Q: The target is a bacterial archease domain-containing protein.

Target sequence: MGHEIIDELSRADIAFRVRGRDLEDLFRAGAQALISIMLHDPGDIRPSISIAFECRAPDPELLYFDFLQEFIFYKDSERLLLLPERIDIAGSAEGYRLACAAKGEKIDQGRHLFIVDIKAITMHHLSVVKEKGTWSATVVVDV

Starting minibinder: MNLQLIADLELPPEEVTEEKMDEVMDALFDEADKRGIDVNVVAQLKEDGSADFYAFDPEGKPKVVPVTVPLEQ

Computed backbone of the complex, before any changes:
Amino acid sequence: MGHEIIDELSRADIAFRVRGRDLEDLFRAGAQALISIMLHDPGDIRPSISIAFECRAPDPELLYFDFLQEFIFYKDSERLLLLPERIDIAGSAEGYRLACAAKGEKIDQGRHLFIVDIKAITMHHLSVVKEKGTWSATVVVDV
Amino acid sequence: MNLQLIADLELPPEEVTEEKMDEVMDALFDEADKRGIDVNVVAQLKEDGSADFYAFDPEGKPKVVPVTVPLEQ
């Protein structure tokens, strides 16, 4: 049954990899994984507050970095835990654009039990690739 | 994150490179696919330079994934 992350190990960097059928699925999986890494029970986030944001980047890897960083930003600046509801990504000769509608709630100490707190998304091991019809994204986060 | 144990897969510090970590993560996804189990893969980089690897349900639910991952031939 059990596993646990030892408190001293919670200060180590964490790399995670997710997969998706298209870029929107992939980015959604990344944001969901971010929450799953931080919280004991990620299902406890209620969709009571709505936030919309946009990102622009020259490639999907930097777009992914900027996208994930928004969730960390709102967590730190607004004490707001968010999950994406809608993600629209468009590519052109000028680069990539993303629009996200996210929902969540303020951190509640009694319900939101953090396993680790992610301080930042990093550029280490950052990749977004498509192989055999499946997208995969990897990134290292500081804890 | 409620990680369920994939247990026993770790890399010593001298083996931790981006290439080797990619190989290990790919092997974990391949093994999960063979068993019909959806996972996301997490690697925890420890202060001594070693890395431990875990898997969890992509939807955030705890999941037991029995792991004996063959090293790359």
């Amino acid at each position: 049954m059990g596993h646990e992350i030892i408190d001293e190990l919670s200060r180590a960097d964490i790399a995670f990899r997710v997969r998706g059928r298209d870029l929107e699925d992939l980015f959604r999986a990344g944001a969901q994984a971010l929450i799953s890494i931080m919280l004991h029970d990620p299902g406890d986030i209620r969709p009571s507050i709505s936030i919309a944001f946009e990102c622009r980047a020259p490639d999907p890897e930097l777009l992914y970095f900027d996208f994930l960083q928004e969730f960390i930003f709102y967590k730190d600046s607004e004490r707001l835990l968010l999950l994406p509801e809608r993600i629209d990504i468009a590519g052109s000769a000028e680069g990539y654009r993303l629009a996200c509608a996210a929902k969540g709630e303020k951190i509640d100490q009694g319900r939101h039990l953090f396993i680790v707190d992610i301080k930042a998304i990093t550029m280490h091991h950052l990749s977004v690739v498509k192989e055999k019809g499946t997208w995969s994204a990897t990134v290292v986060v500081d804890v | 994150m409620n990680l369920q144990l994939i247990a026993d897969l770790e890399l010593p510090p001298e083996e931790v490179t981006e290439e080797k970590m990619d190989e290990v993560m790919d092997a974990l996804f391949d093994e999960a696919d063979k068993r019909g189990i959806d996972v996301n893969v997490v690697a925890q980089l420890k202060e001594d330079g070693s890395a431990d690897f875990y898997a969890f349900d992509p939807e955030g639910k705890p999941k037991v994934v029995p792991v004996t991952v063959p090293l790359e031939q």

A: Every structure and binding effect here comes from computation rather than measurement.

Q: The first step changes binder Leu3 to Met and Phe29 to Tyr. Leu3 has no steady target contact, while Phe29, in the first helix, packs against target Arg17 and Arg19. Is the variant predicted to bind more tightly than the reference, the best design so far?

A: No, less tightly, and no reliable binding pose emerges. The added hydroxyl may fit poorly by the arginines, though Met3 could also be responsible.

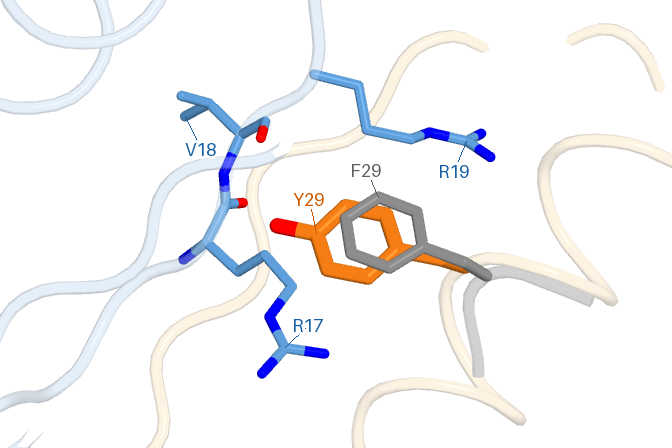
Phe29 to Tyr, overlaid on the reference pose near target Arg17 and Arg19, with the old side chain gray, the new one orange and target residues blue. These views use one predicted model apiece and draw its polar contacts as dashes; the discussion ignores those that don't recur across predictions.

Q: Next come Gln4 to Arg and Phe56 to Trp. Gln4 makes no lasting contact; Phe56, in the third strand, rests on target Ser36. How does modelled binding change?

A: It erodes, and the binder cannot be placed with confidence. The larger ring might crowd Ser36, but that is a guess.

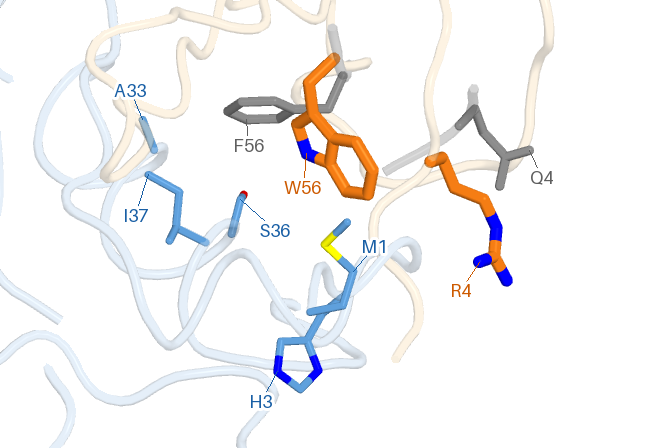
Phe56 to Trp and Gln4 to Arg, with target His3, Ser36 and Ile37.

Q: Helix residue Asp33 forms a salt bridge with target Arg19, and loop residue Gly60 grazes target Ser36 and Pro42. What do Asp33 to Tyr and Gly60 to Phe do to the complex's predicted strength?

A: They weaken it, leaving the pose uncertain. Losing a charge partner for Arg19 and stiffening a loop are both plausible costs.

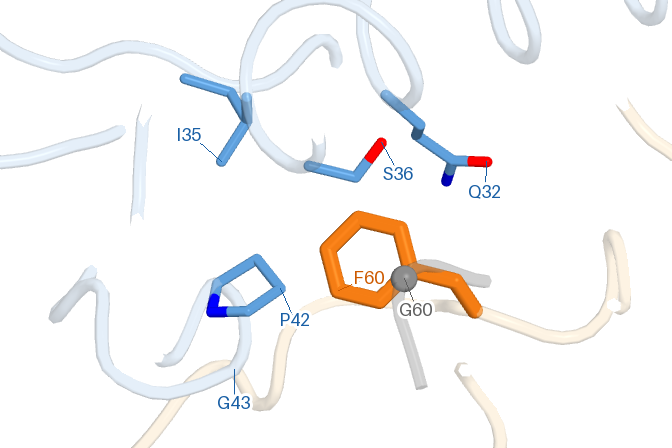
Gly60 to Phe, near target Ser36 and Pro42.

Q: Now Met1 to Pro and Asn40 to Trp. Met1 brushes target Ser36, Ile37, Leu39 and Ile115; Asn40, in the second strand, lies against target Val18. Is predicted affinity gained or lost?

A: Gained, by a wide margin, and this becomes the reference. Trp40 packs against target Val18, Ala33, Ser36 and Ile37, while Pro1 has no steady contact. The pose shifts: binder Phe56 leaves Ser36, and Gln44 hydrogen-bonds to the backbone of target Glu8. The broad indole probably covers a largely nonpolar patch that Asn cannot, although Pro1 may contribute.

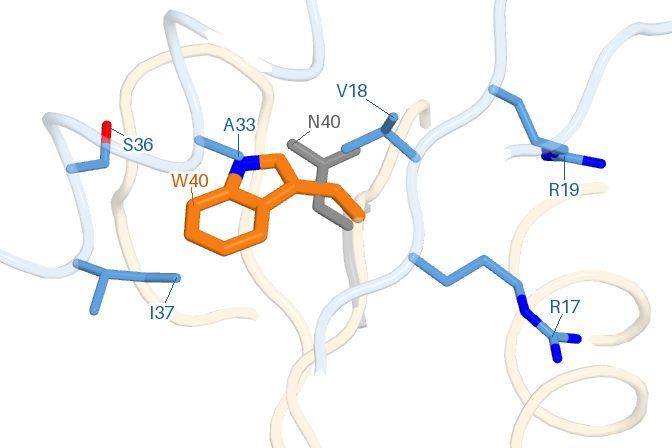
Asn40 to Trp, among target Val18, Ala33, Ser36 and Ile37.

Q: On that new reference, Asp33 to Ile replaces the partner of target Arg19, and Tyr54 to Lys alters a strand residue without steady target contact. Is tighter binding expected?

A: No, much looser. Ile33 only grazes Arg19, and Lys54 finds no partner. The binder moves, bringing Leu45 onto target Leu9 but costing Gln44 its contacts. The missing salt bridge is a likely cause, and removing Tyr54 could disturb the binder's own packing.

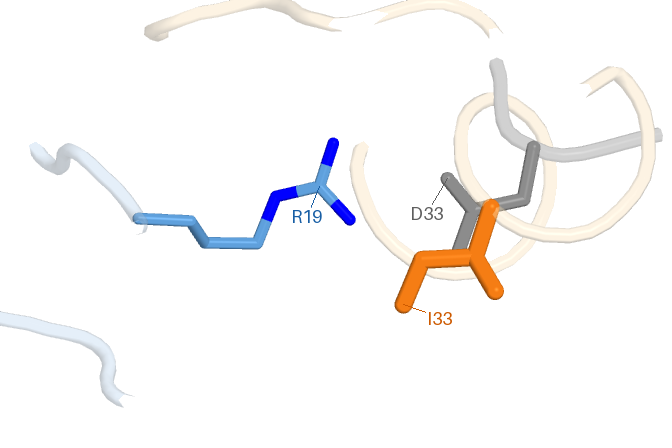
Asp33 to Ile, beside target Arg19.

Q: Loop residue Asp8 has no regular contact, while Ala43, in the second strand, shares a backbone hydrogen bond with target Ala15. How do Asp8 to Leu and Ala43 to Asn affect computed binding?

A: They erode it severely, and no dependable pose remains. Where the binder's strand pairs with the target's, there may be little room beyond a methyl group.

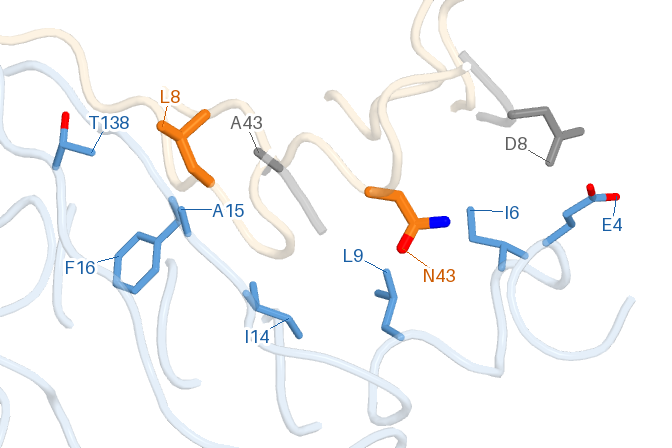
Asp8 to Leu and Ala43 to Asn, overlaid on the reference pose near target Ile14, Ala15 and Phe16.

Q: Then Asp26 to Asn and Gln44 to Arg. Helix residue Asp26 forms a salt bridge with target Arg17; strand residue Gln44 bonds to target Glu8's backbone and packs against Leu9. What happens to the modelled complex?

A: It weakens. In a shifted pose, Asn26 keeps a hydrogen bond to Arg17, and Arg44 merely brushes target Asp13. A neutral amide is probably a poorer partner for arginine than a carboxylate, but the changes cannot be separated.

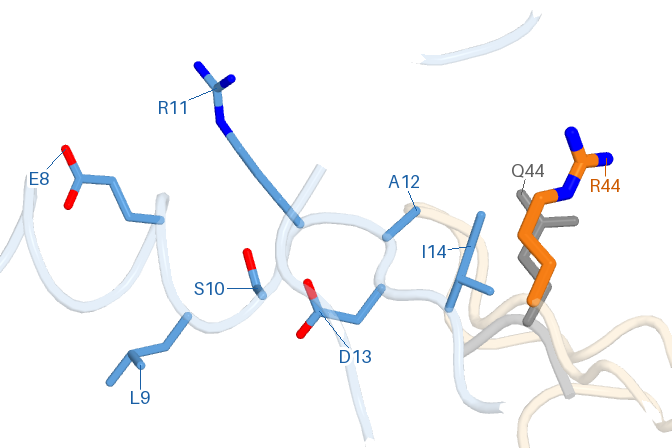
Gln44 to Arg, with target Glu8, Leu9 and Asp13.

Q: Suppose that same Gln44 goes to Leu, alongside Glu47 to Gln, a loop position just touching target Arg11. Does predicted affinity rise or fall?

A: Neither appreciably, so the reference stays. Leu44 packs against target Glu8, Leu9 and Ile14, and Gln47 still skims Arg11. Nonpolar contact may compensate for the lost hydrogen bond.

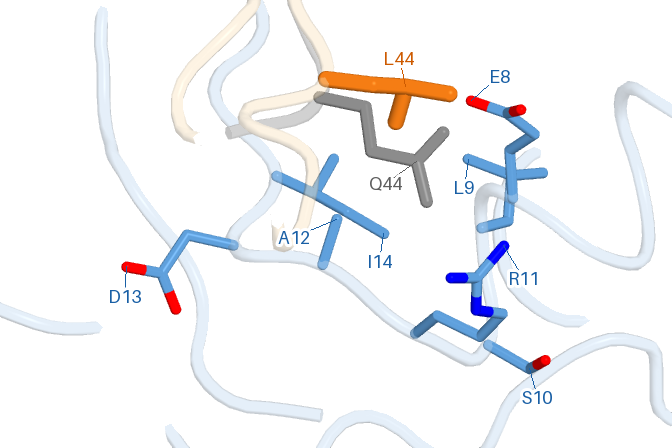
Gln44 to Leu, with target Glu8, Leu9 and Ile14.

Q: Val41 pairs its backbone with target Arg17, and Gly60 lightly touches target Ser36. With Val41 to Glu and Gly60 to Ser, is the predicted binding tighter?

A: No, far less tight. Glu41 keeps the backbone bond and packs against Arg17 without forming a salt bridge, while Ser60 loses contact. As the pose moves, Trp40 leaves target Ile37 and Gln44 loses its hold. Glutamate may support this strand less well than the branched, nonpolar valine.

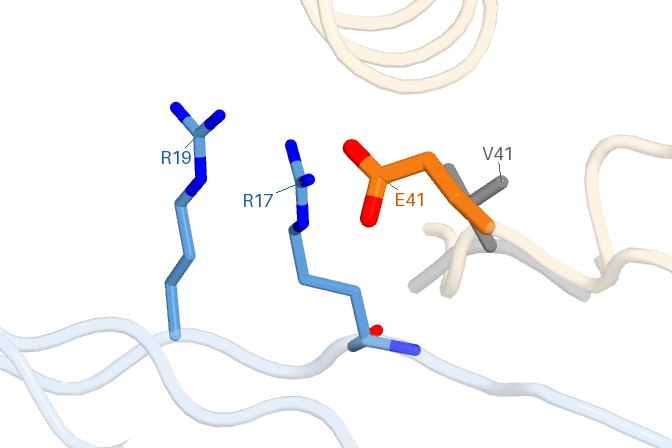
Val41 to Glu, near target Arg17 and Arg19.

Q: Asp33 to Phe removes the acid facing target Arg19, and Glu47 to Arg replaces the one grazing target Arg11. What is the expected effect on binding?

A: It erodes sharply, with no trustworthy pose. Both changes take negative charge away from target arginines, and Arg47 might add repulsion.

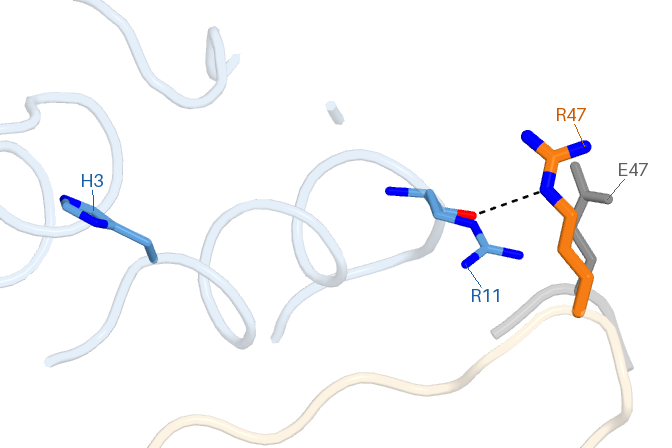
Glu47 to Arg, with target His3 and Arg11.

Q: Next are Asp22 to Glu and Lys46 to Asn. Helix residue Asp22 forms a salt bridge with target Arg17, and strand residue Lys46 skims target Ala12. What does this do to the computed complex?

A: It weakens it. Both contacts survive, but the binder shifts and Trp40 trades target Ile37 for Gln32. The longer acid may hold the helix in a slightly different place, though the contacts offer no clear explanation.

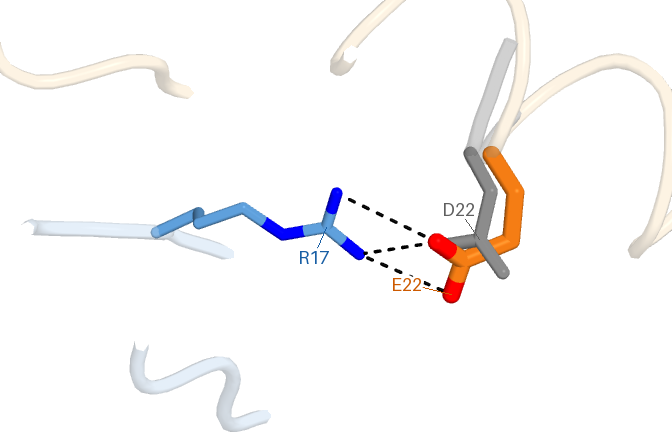
Asp22 to Glu, beside target Arg17.

Q: Helix residue Glu18 packs against target His125 and hydrogen-bonds to it; Phe29 lies on target Arg17 and Arg19. Do Glu18 to Lys and Phe29 to Tyr gain or lose predicted affinity?

A: They lose a great deal. In the altered pose, Lys18 touches His125 without the hydrogen bond. Tyr29 keeps its packing and adds a bond to Arg17's backbone, which does not rescue the variant. Positive charge may be unwelcome near this arginine-bearing surface.

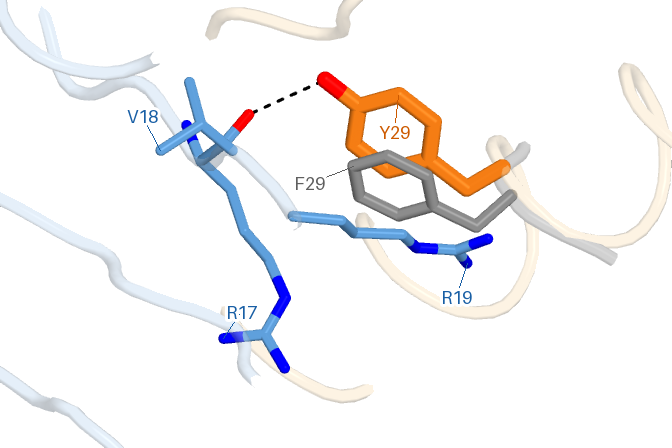
Phe29 to Tyr, with target Arg17, Val18 and Arg19.

Q: Trp40 to Asn restores the original residue where the ring covers target Val18, Ala33, Ser36 and Ile37. It comes with Leu45 to Gln, at a strand position that packs against target Asp13 and bonds to its backbone. Is the modelled binding tighter?

A: No, much weaker. Asn40 reaches only Val18, and Gln45 keeps the backbone bond but loses the packing. The pose shifts, and Gln44's contacts go too. Since Pro1 is still present, this supports a major role for Trp40, although Gln45 may account for part of the loss.

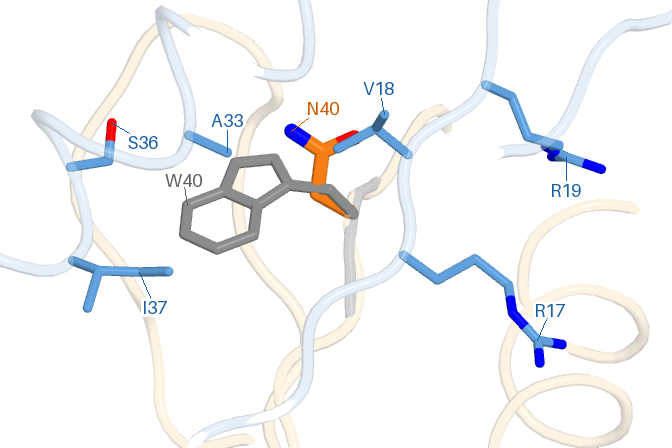
Trp40 to Asn, with target Val18, Ala33, Ser36 and Ile37.

Q: Helix residue Met25 packs against target Arg17, and Ala43 pairs with target Ala15. How do Met25 to Gln and Ala43 to Leu change predicted binding?

A: They erode it greatly, and the binder has no convincing placement. Leucine may overfill the space by Ala15, while glutamine makes a packing position polar.

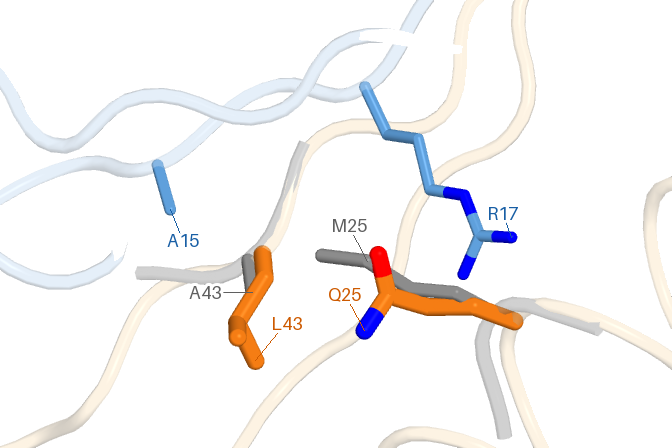
Ala43 to Leu and Met25 to Gln, near target Ala15 and Arg17.

Q: Now Phe29 to Tyr, over target Arg17 and Arg19, is combined with Ala43 to Lys, opposite target Ala15. What becomes of the complex's predicted strength?

A: It falls steeply, again without a reliable pose. Tyr29 allowed a pose alongside Lys18, so suspicion falls more on the long, charged Lys43.

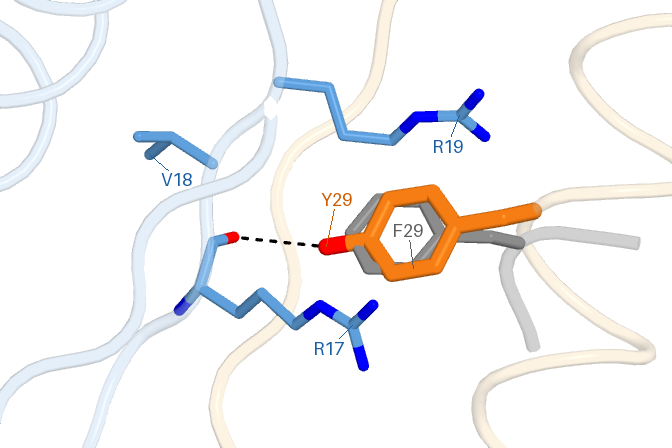
Phe29 to Tyr, near target Arg17 and Arg19.

Q: Leu45 to Val shortens the residue that packs and pairs with target Asp13. Glu59 to Phe alters a loop residue brushing target Ser36 and Pro42. Is affinity expected to go up or down?

A: Far down. Val45 loses the backbone bond and only grazes target Leu9, Ala12 and Asp13; Phe59 makes no steady contact. With the pose displaced, Trp40 moves from target Ile37 to Gln32, and Gln44 exchanges target Glu8 and Leu9 for Ile14. Leucine's reach may help secure this end of the strand.

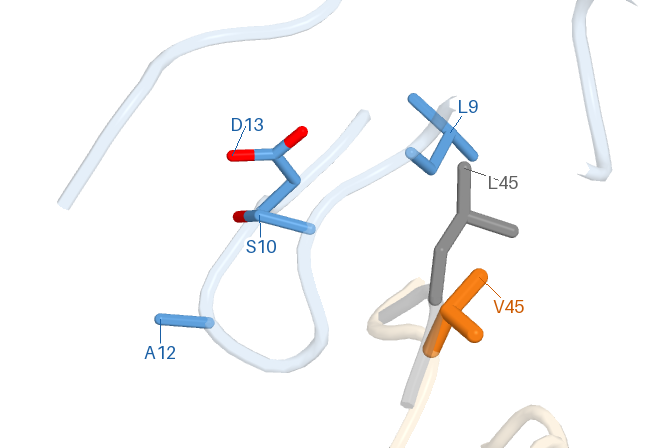
Leu45 to Val, with target Leu9, Ala12 and Asp13.

Q: Consider Ala43 to Val, opposite target Ala15, with Glu59 to Asn, at the edge of target Ser36 and Pro42. Is this predicted to bind more tightly?

A: No, less tightly. Val43 preserves the backbone bond, but Asn59 loses contact, and the shifted Trp40 again swaps target Ile37 for Gln32. Valine seems easier to accommodate than Asn, Leu or Lys, yet even it may nudge the binder out of place.

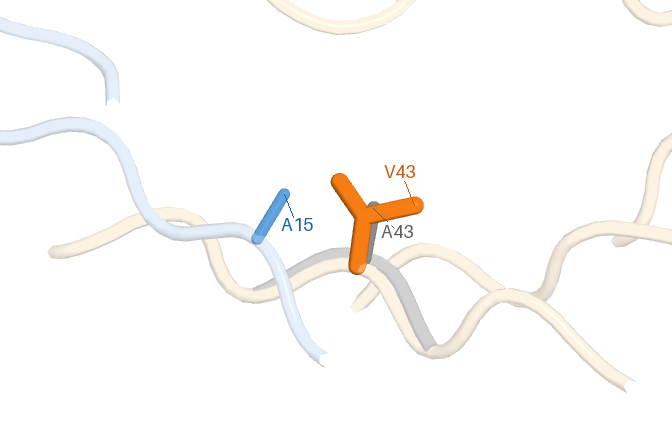
Ala43 to Val, beside target Ala15.

Q: In the first helix, Glu18 to Trp replaces the residue bonded to target His125, and Met21 to Ile changes one without steady contact. How does computed binding respond?

A: It improves, and this becomes the reference. Trp18 packs against target Ile6, His124, His125 and Val140, while Ile21 brushes Ile6. The pose adjusts, with Asp22 packing against His125 and Gln44 letting go of target Glu8 and Leu9. The indole probably offers these nonpolar and ring-shaped side chains more surface than Glu or Lys does, though Ile21 may share the credit.

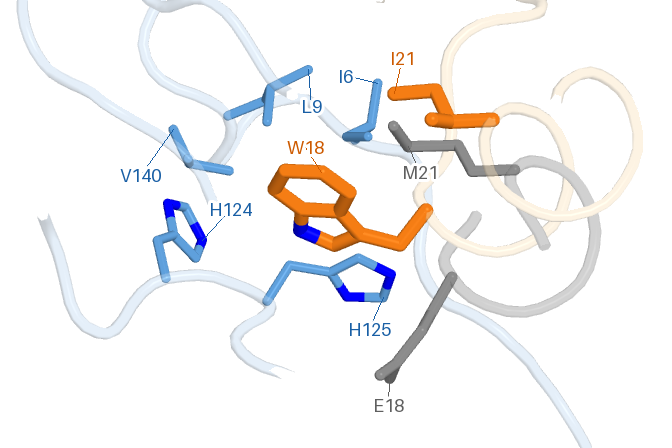
Glu18 to Trp and Met21 to Ile, with target Ile6, His124, His125 and Val140.

Q: Which design is best overall?

A: This one, carrying Met1 to Pro, Glu18 to Trp, Met21 to Ile and Asn40 to Trp. Its interface is confidently modelled, and it is predicted to bind far better than the start.

Final sequence: PNLQLIADLELPPEEVTWEKIDEVMDALFDEADKRGIDVWVVAQLKEDGSADFYAFDPEGKPKVVPVTVPLEQ

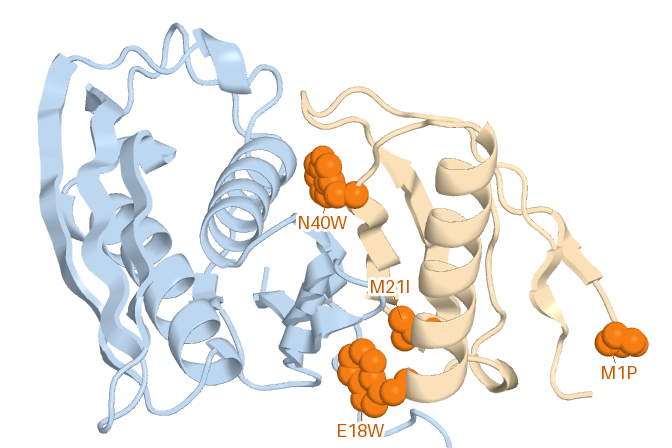
The final complex, with the target pale blue, the binder pale orange and side chains that differ from the start as orange spheres.

Q: What does this target want from a binder?

A: The predictions favor a strand whose Val41, Ala43 and Leu45 pair backbones with target Arg17, Ala15 and Asp13, with a small side chain at 43 and leucine at 45. Alongside it, they favor a helix presenting Asp22 and Asp26 to target Arg17 and Asp33 to target Arg19, with Met25 and Phe29 supplying packing. Large aromatics suit two patches: Trp40 against target Val18, Ala33, Ser36 and Ile37, and Trp18 against target Ile6, His124, His125 and Val140. Binder position 44 appears more forgiving, accepting Gln or Leu.

They disfavor removing the acids that face the arginines, enlarging Ala43, and placing Lys at 18, Tyr at 29 or Glu at 41. Because every step pairs changes, these preferences for single positions remain inferences.